Mutating a nanobody against BaeR

The binder covered a surface of the bacterial transcriptional regulator BaeR made of helices and a neighbouring loop, where acidic and basic side chains lay among hydrophobic ones.

Target sequence: MNSCTPTIVVVDDSPAVRRFFKTSMAPLDVHVLLFATAEESLAYLNDSEAALVFLDIIMPGKDGLTFLEEFRRNPLHQHTPVIMISAKDYRQDRSIAKRLGATEFVAKPVAGKTIQDLAVKYTHAQVRQAAAG

Starting nanobody: QVQLVESGGGLVRPGGSLRLSCAASGSTDDLLFLGWYRQAPGKQRELVARISVLGYAQYADSVKGRFTISRDNAKNAVYLQMNSLKPEDTAVYYCNARLVGPGGDEYWGQGTQVTVSS

Co-folded model of the target and the binder:
């Protein structure tokens, strides 16, 4: 891992959703880290860079809006892209998230192609070499 | 502008309970946190509890297990149920609203006195 494999963080309380994100990005040359809670992901991200964060808005414990407010206070993450994932279109939540610095929003269920496209867009990830064969 | 109106303070004996209420009015879009701070004489104002628009609650260590914060987004109201009150809970309690954004997007109520004494 000499320099260029981007790290993508996924924060979602659903194990099925976390696995789907990892599987969807498997063709890409990225390092995918999965966290079930905002608390665990913030403990990691406090001292670590990420090229992209996929973030569920509604989670038990610390919710995605509170995550985002804390996350943007860290100078390391002032510009880190954050894609908010929501099962529902709550206009107030979306307005608050945008003002907190969310980069984009996607509605659940998210297609695997959409996940791949967003990963490439924000990290410039390459397809893994073996897939070219 | 957001206006905050508190109620529910008073005098109570140790071990007693009080319920504080606060209603927010005005420009209440983008209320991220509603909460309660308190200030005892000669001390700095401190967070007691706050609750996000999605229901995530945070508490000062000194009140965990005794106080419960709740929020009604339809009414833009926040409540603090205070059980097992102690003399050290005596303070002026202030409702606080925090809107999204840096700096001066906080609003405060006038405060309500809570006195816990024999």

All structures and binding outcomes here were computed predictions, not measurements. Numbering is sequential along each chain, with no antibody scheme. Each trial mutated the running best, and its mutations were kept only if the variant outranked that design.

Trial 1 combined Leu32→Asp and Tyr56→Asp. The binder's CDR1 leucine had packed against target Glu69 and Leu100, and its CDR2 tyrosine against target Gly61, Lys62 and Thr66. This form was predicted to grip less tightly. No reliable pose emerged, perhaps because small, charged aspartates replaced packing surface near an already acidic patch.

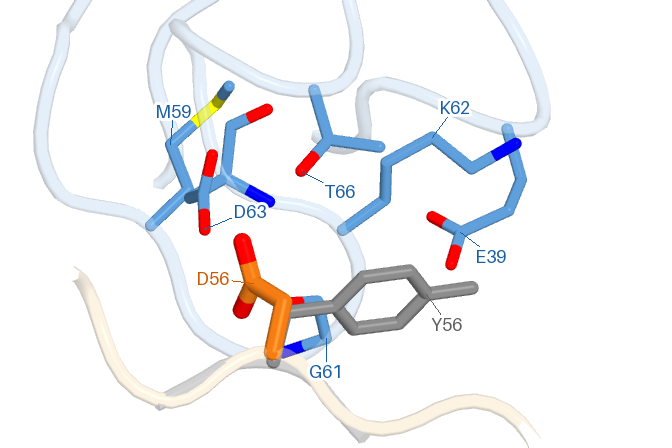
Tyr56→Asp overlaid on the earlier pose near target Lys62 and Thr66, with the old side chain gray, the new orange and target residues blue. These views use one predicted model apiece and draw its polar contacts as dashes; the text goes by what most predictions agree on, which may be fewer bonds.

Trial 2 paired Ser52→His, removing a CDR2 hydroxyl hydrogen-bonded to target Asp63, with Tyr56→Trp beside the target loop. With these mutations, predicted binding weakened. The placement became uncertain, and either larger side chain may have crowded the loop.

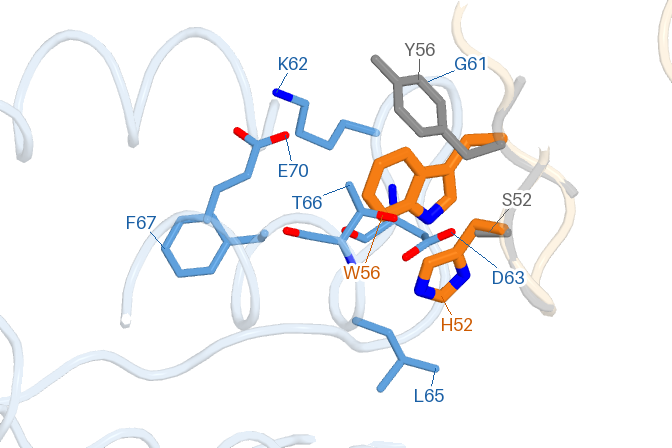
Ser52→His and Tyr56→Trp overlaid on the earlier pose near target Lys62, Asp63 and Thr66.

In trial 3, the binder was altered by Leu32→Thr and Phe33→Leu, in CDR1 residues that had rested on target Glu69 and Leu100, and on target Thr66, respectively. Its modelled grip loosened. It found no convincing pose, possibly because the smaller side chains covered less of the helix.

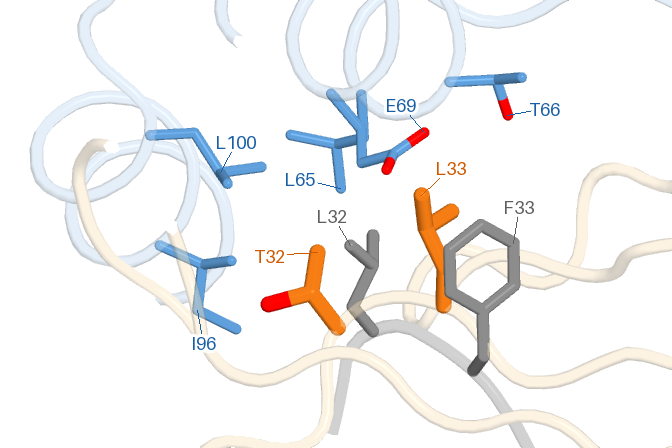
Leu32→Thr and Phe33→Leu near target Thr66, Glu69 and Leu100.

Trial 4 joined Val53→Ala, in a CDR2 residue grazing target Leu65, Gln92 and Ile96, to Tyr56→Ser at the loop contact. The outcome was a predicted loss of binding. The pose was unresolved, and both truncations plausibly left gaps.

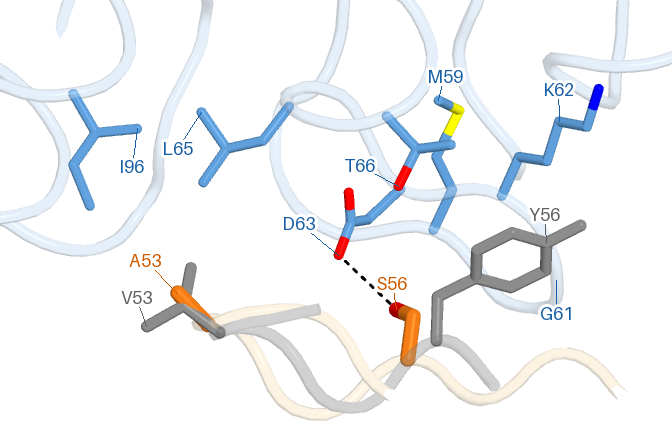
Val53→Ala and Tyr56→Ser near target Lys62, Leu65 and Ile96.

Trial 5 made Val53→Gln at that same light contact, along with Val100→Ile. The binder's Val100, in CDR3, had packed against target Ile96, Arg99 and Leu100, with a backbone hydrogen bond to that arginine. The computed consequence for complex formation was a loss. Without a dependable pose, neither glutamine's polarity nor isoleucine's extra bulk could be singled out.

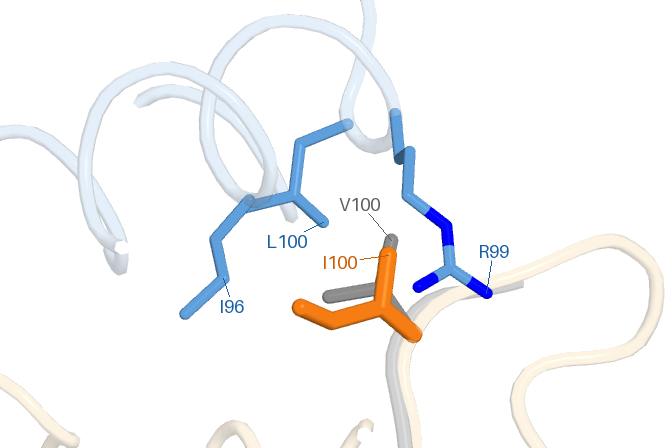
Val100→Ile near target Ile96, Arg99 and Leu100.

Trial 6 introduced Leu32→Met, where leucine had met target Glu69 and Leu100, and Tyr56→Lys, where the ring had met the target loop. In this variant, the predicted interaction was weakened. No clear pose formed. Methionine was a mild substitution, but lysine lacked a flat face and may have been repelled by target Lys62.

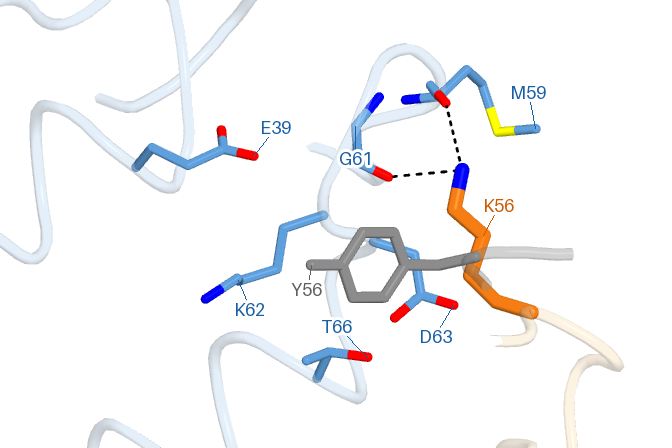
Tyr56→Lys near target Glu39, Lys62 and Asp63.

Trial 7 tested Tyr56→His alone, changing the ring that lay on target Gly61, Lys62 and Thr66. This form was expected to hold the target less tightly, and it could not be placed with confidence. The single mutation suggested that a smaller, more polar ring could not supply tyrosine's packing.

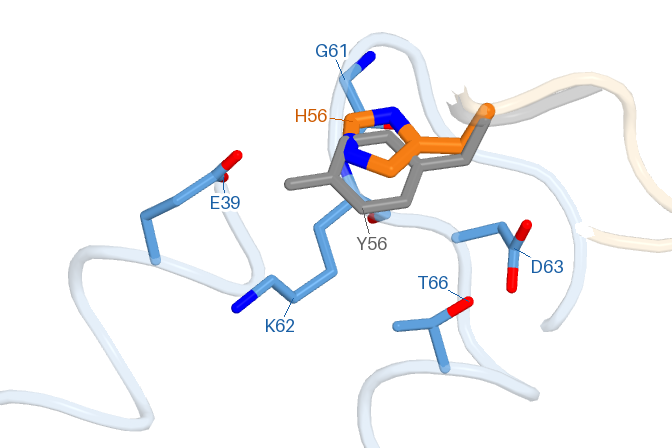
Tyr56→His overlaid on the earlier pose near target Gly61, Lys62 and Thr66.

Trial 8 combined Asp30→Leu with Tyr56→Ile at the loop contact. The CDR1 aspartate had packed against target Arg99 and formed a salt bridge with it. With these mutations, modelled binding weakened and the pose was indeterminate. Losing tyrosine might have sufficed, so little could be inferred about the salt bridge.

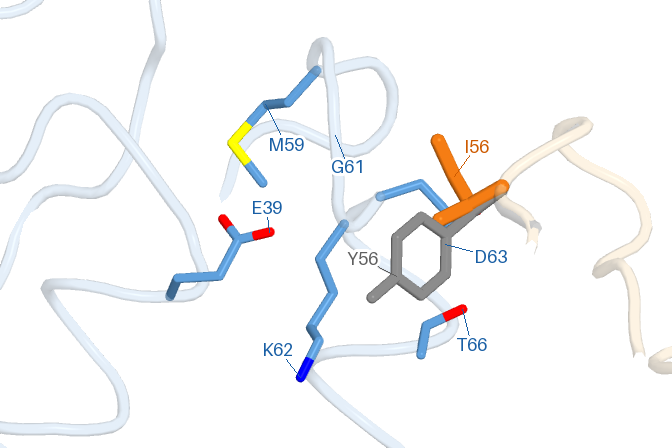
Tyr56→Ile overlaid on the earlier pose near target Gly61, Lys62 and Thr66.

In trial 9, Tyr56→Lys and Val100→Leu altered the binder's contacts with the target loop and with target Ile96, Arg99 and Leu100. The predicted grip loosened. No trustworthy pose appeared, and the missing tyrosine again obscured the other mutation's effect.

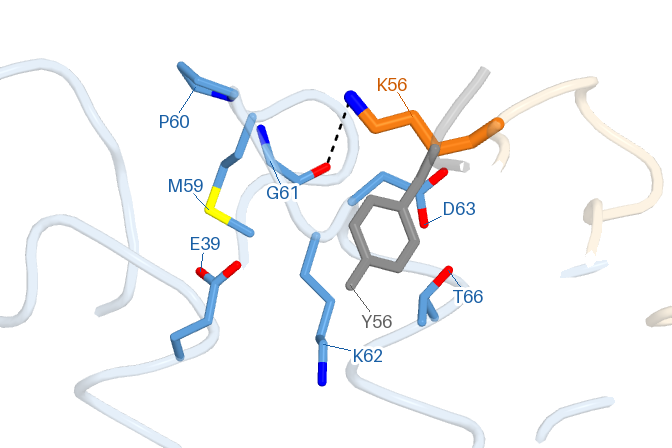
Tyr56→Lys near target Gly61, Lys62 and Thr66.

Trial 10 made Asp30→Asn, neutralizing the side chain salt-bridged to target Arg99. The outcome was a predicted gain in binding, and the variant became the running best. Asparagine still packed against the arginine, without the bridge. The contacts did not explain the gain, though exposed salt bridges often contribute little because water competes for both charges.

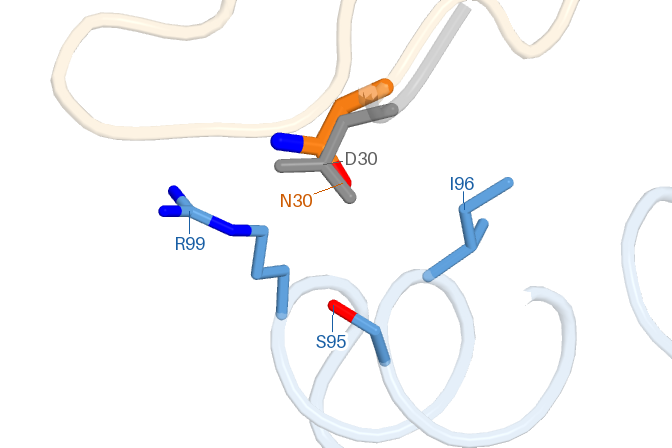
Asp30→Asn near target Ser95, Ile96 and Arg99.

Trial 11 tested Arg50→Leu, in a CDR2 residue that only brushed target Glu70. The computed consequence for complex formation was a large loss. No stable placement was found. Arginine may have offered longer-range attraction to this acidic region, or supported neighbouring binder side chains.

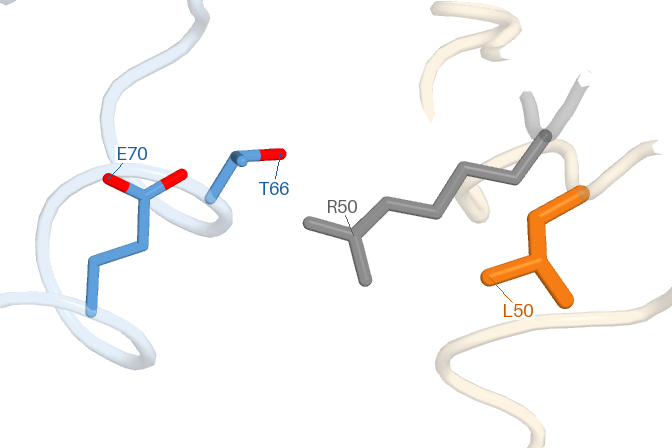
Arg50→Leu near target Thr66 and Glu70.

Trial 12 paired Gln58→Arg, in a CDR2 residue skimming target Thr66 and Glu70, with Val100→Asp, where valine now packed against target Arg99 and Leu100. In this variant, the predicted interaction was greatly weakened. The pose was unreliable. Burying aspartate against leucine was a plausible cost, though the new arginine could also have contributed.

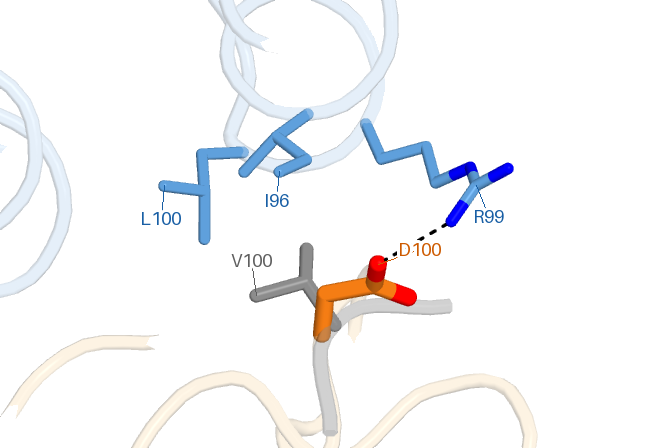
Val100→Asp near target Ile96, Arg99 and Leu100.

Trial 13 combined Gln58→Lys, at the same faint contact, with Pro102→Gly, in a CDR3 residue grazing target Arg99. This form was predicted to grip far less tightly. It had no well-defined pose. Such light contacts explained little, but glycine may have relaxed a loop that proline held in shape.

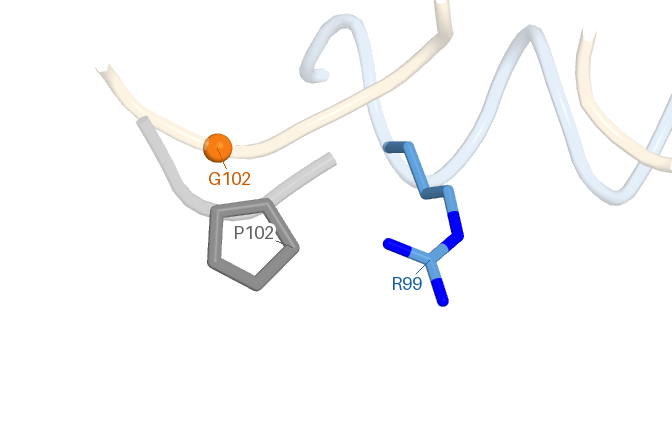
Pro102→Gly overlaid on the earlier pose near target Arg99.

Trial 14 brought together Val53→Ile, where valine now packed against target Ile96, and Pro102→Arg, beside target Arg99. With these mutations, computed binding weakened sharply. No credible pose remained. Lost loop rigidity, repulsion between arginines and crowding by isoleucine were all possible causes.

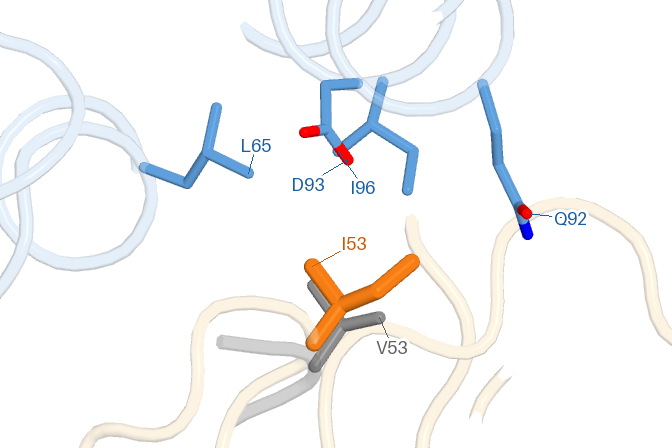
Val53→Ile near target Leu65, Gln92 and Ile96.

In trial 15, the binder was altered by Asn30→Gly and Gly104→Ile. The asparagine had rested on target Arg99, while the CDR3 glycine had no lasting contact. The predicted grip tightened, making this the running best. Binder Gly30 only brushed target Ile96 and Arg99, and binder Ile104 made no steady contact, but binder Val100 regained its backbone hydrogen bond to the arginine. Either mutation might have helped the loops settle.

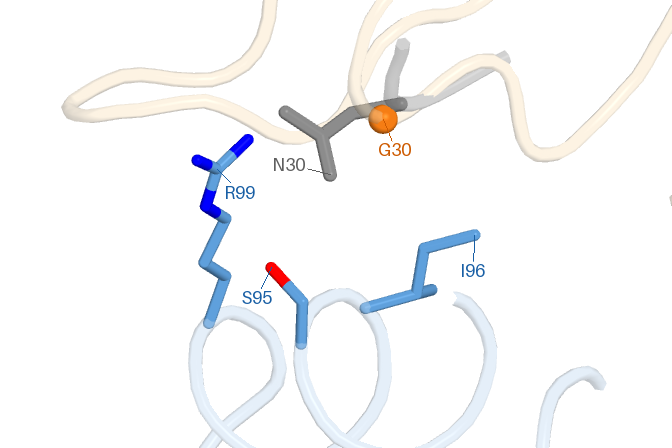
Asn30→Gly near target Ser95, Ile96 and Arg99.

Trial 16 paired Leu31→Tyr, in a CDR1 residue lightly touching target Ile96, with Tyr56→His at the loop contact. The outcome was a large predicted loss of binding, with no settled pose. Histidine had already been unfavorable alone, so the new tyrosine's role remained unclear.

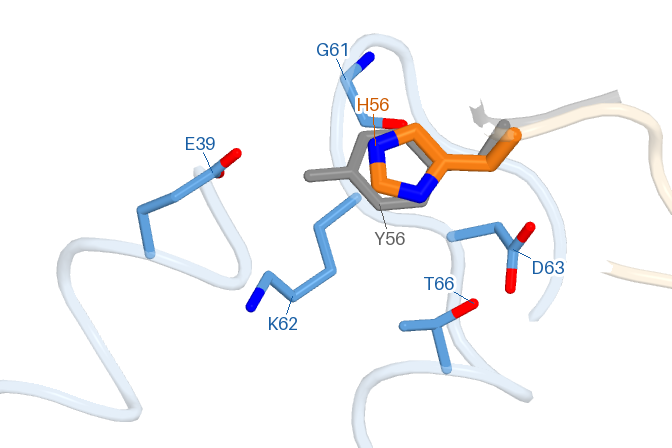
Tyr56→His near target Gly61, Lys62 and Thr66.

Trial 17 made Arg98→Pro and Gly101→Phe in CDR3. The arginine had formed a salt bridge with target Glu69, despite lying near target Arg73, and the glycine had grazed target Arg99. The modelled consequence for complex formation was a loss. The pose shifted: phenylalanine packed against target Arg99 and Leu100, proline made no steady contact, and binder Arg50 took over the bridge. Binder Leu32 and Phe33 lost their packing on target Glu69, and binder Val100 lost its hydrogen bond. The new contacts apparently could not repay those losses.

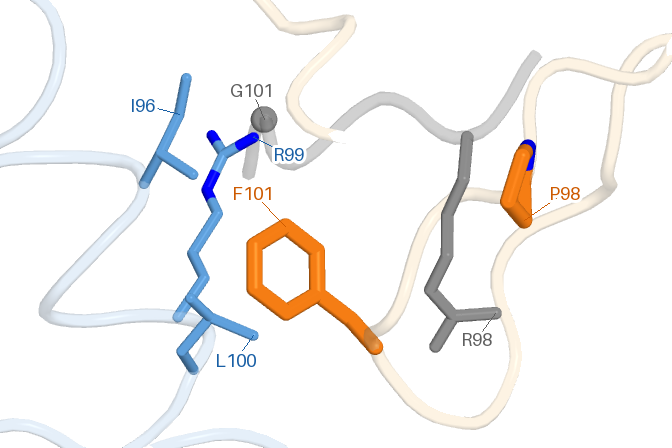
Gly101→Phe and Arg98→Pro near target Ile96, Arg99 and Leu100, with the old binder overlaid on the new pose.

Trial 18 combined Val53→Ile, where valine skimmed target Leu65, Gln92, Asp93 and Ile96, with Leu99→Tyr, in a CDR3 residue lacking steady contact. In this variant, the predicted interaction was strengthened, and it became the running best. Isoleucine packed against target Gln92 and Ile96, and tyrosine brushed target Arg99, although binder Phe33 lost its packing on target Glu69. Isoleucine may have filled spare room, which would point to Pro102→Arg as the liability in trial 14, but neither trial isolated it.

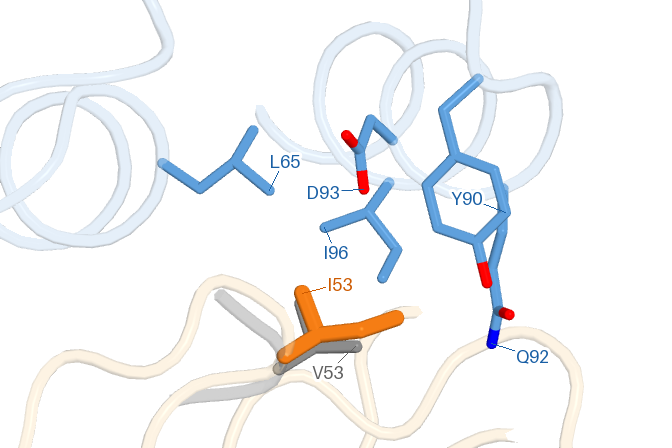
Val53→Ile near target Leu65, Gln92 and Ile96.

That variant was the overall best, carrying Asp30→Gly, Val53→Ile, Leu99→Tyr and Gly104→Ile. Its predicted binding was far better than the starting design's, with moderate confidence in the interface.

Final nanobody: QVQLVESGGGLVRPGGSLRLSCAASGSTDGLLFLGWYRQAPGKQRELVARISILGYAQYADSVKGRFTISRDNAKNAVYLQMNSLKPEDTAVYYCNARYVGPGIDEYWGQGTQVTVSS

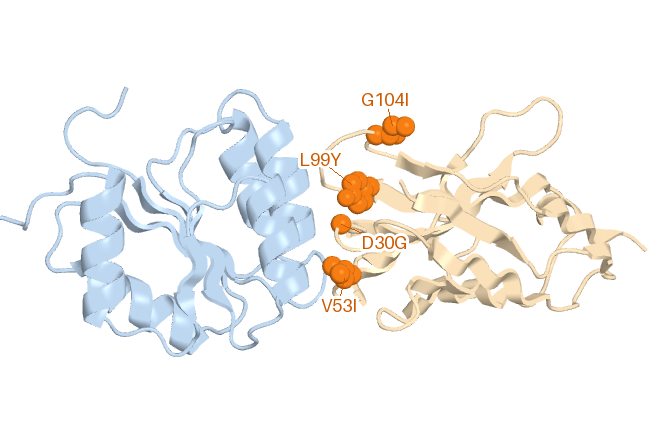
The final complex, with the target pale blue, the binder pale orange and side chains differing from the start as orange spheres.

Along the target loop, the predictions favored binder Tyr56 against Gly61, Lys62 and Thr66, a small hydrogen-bonding Ser52 at Asp63, and hydrophobic Leu54 against Ile57, Asp63 and Leu65. On the helices, they favored nonpolar binder side chains: Leu32 against target Leu65 and Glu69, Phe33 against Thr66, Ile53 against Gln92 and Ile96, and Val100 against Ile96, Arg99 and Leu100, with its backbone hydrogen bond intact. Binder Arg98 and Asp29 supplied opposite charges for target Glu69 and Arg99, and the backbone of binder Thr28 bonded to target Gln92. Binder position 30 did better without its charge.

The predictions argued most directly against replacing binder Tyr56 or Arg50. With less certainty, since the mutations came in pairs, they also disfavored changing binder Gln58, Arg98 or Pro102, and putting charge at the packing positions 32 and 100.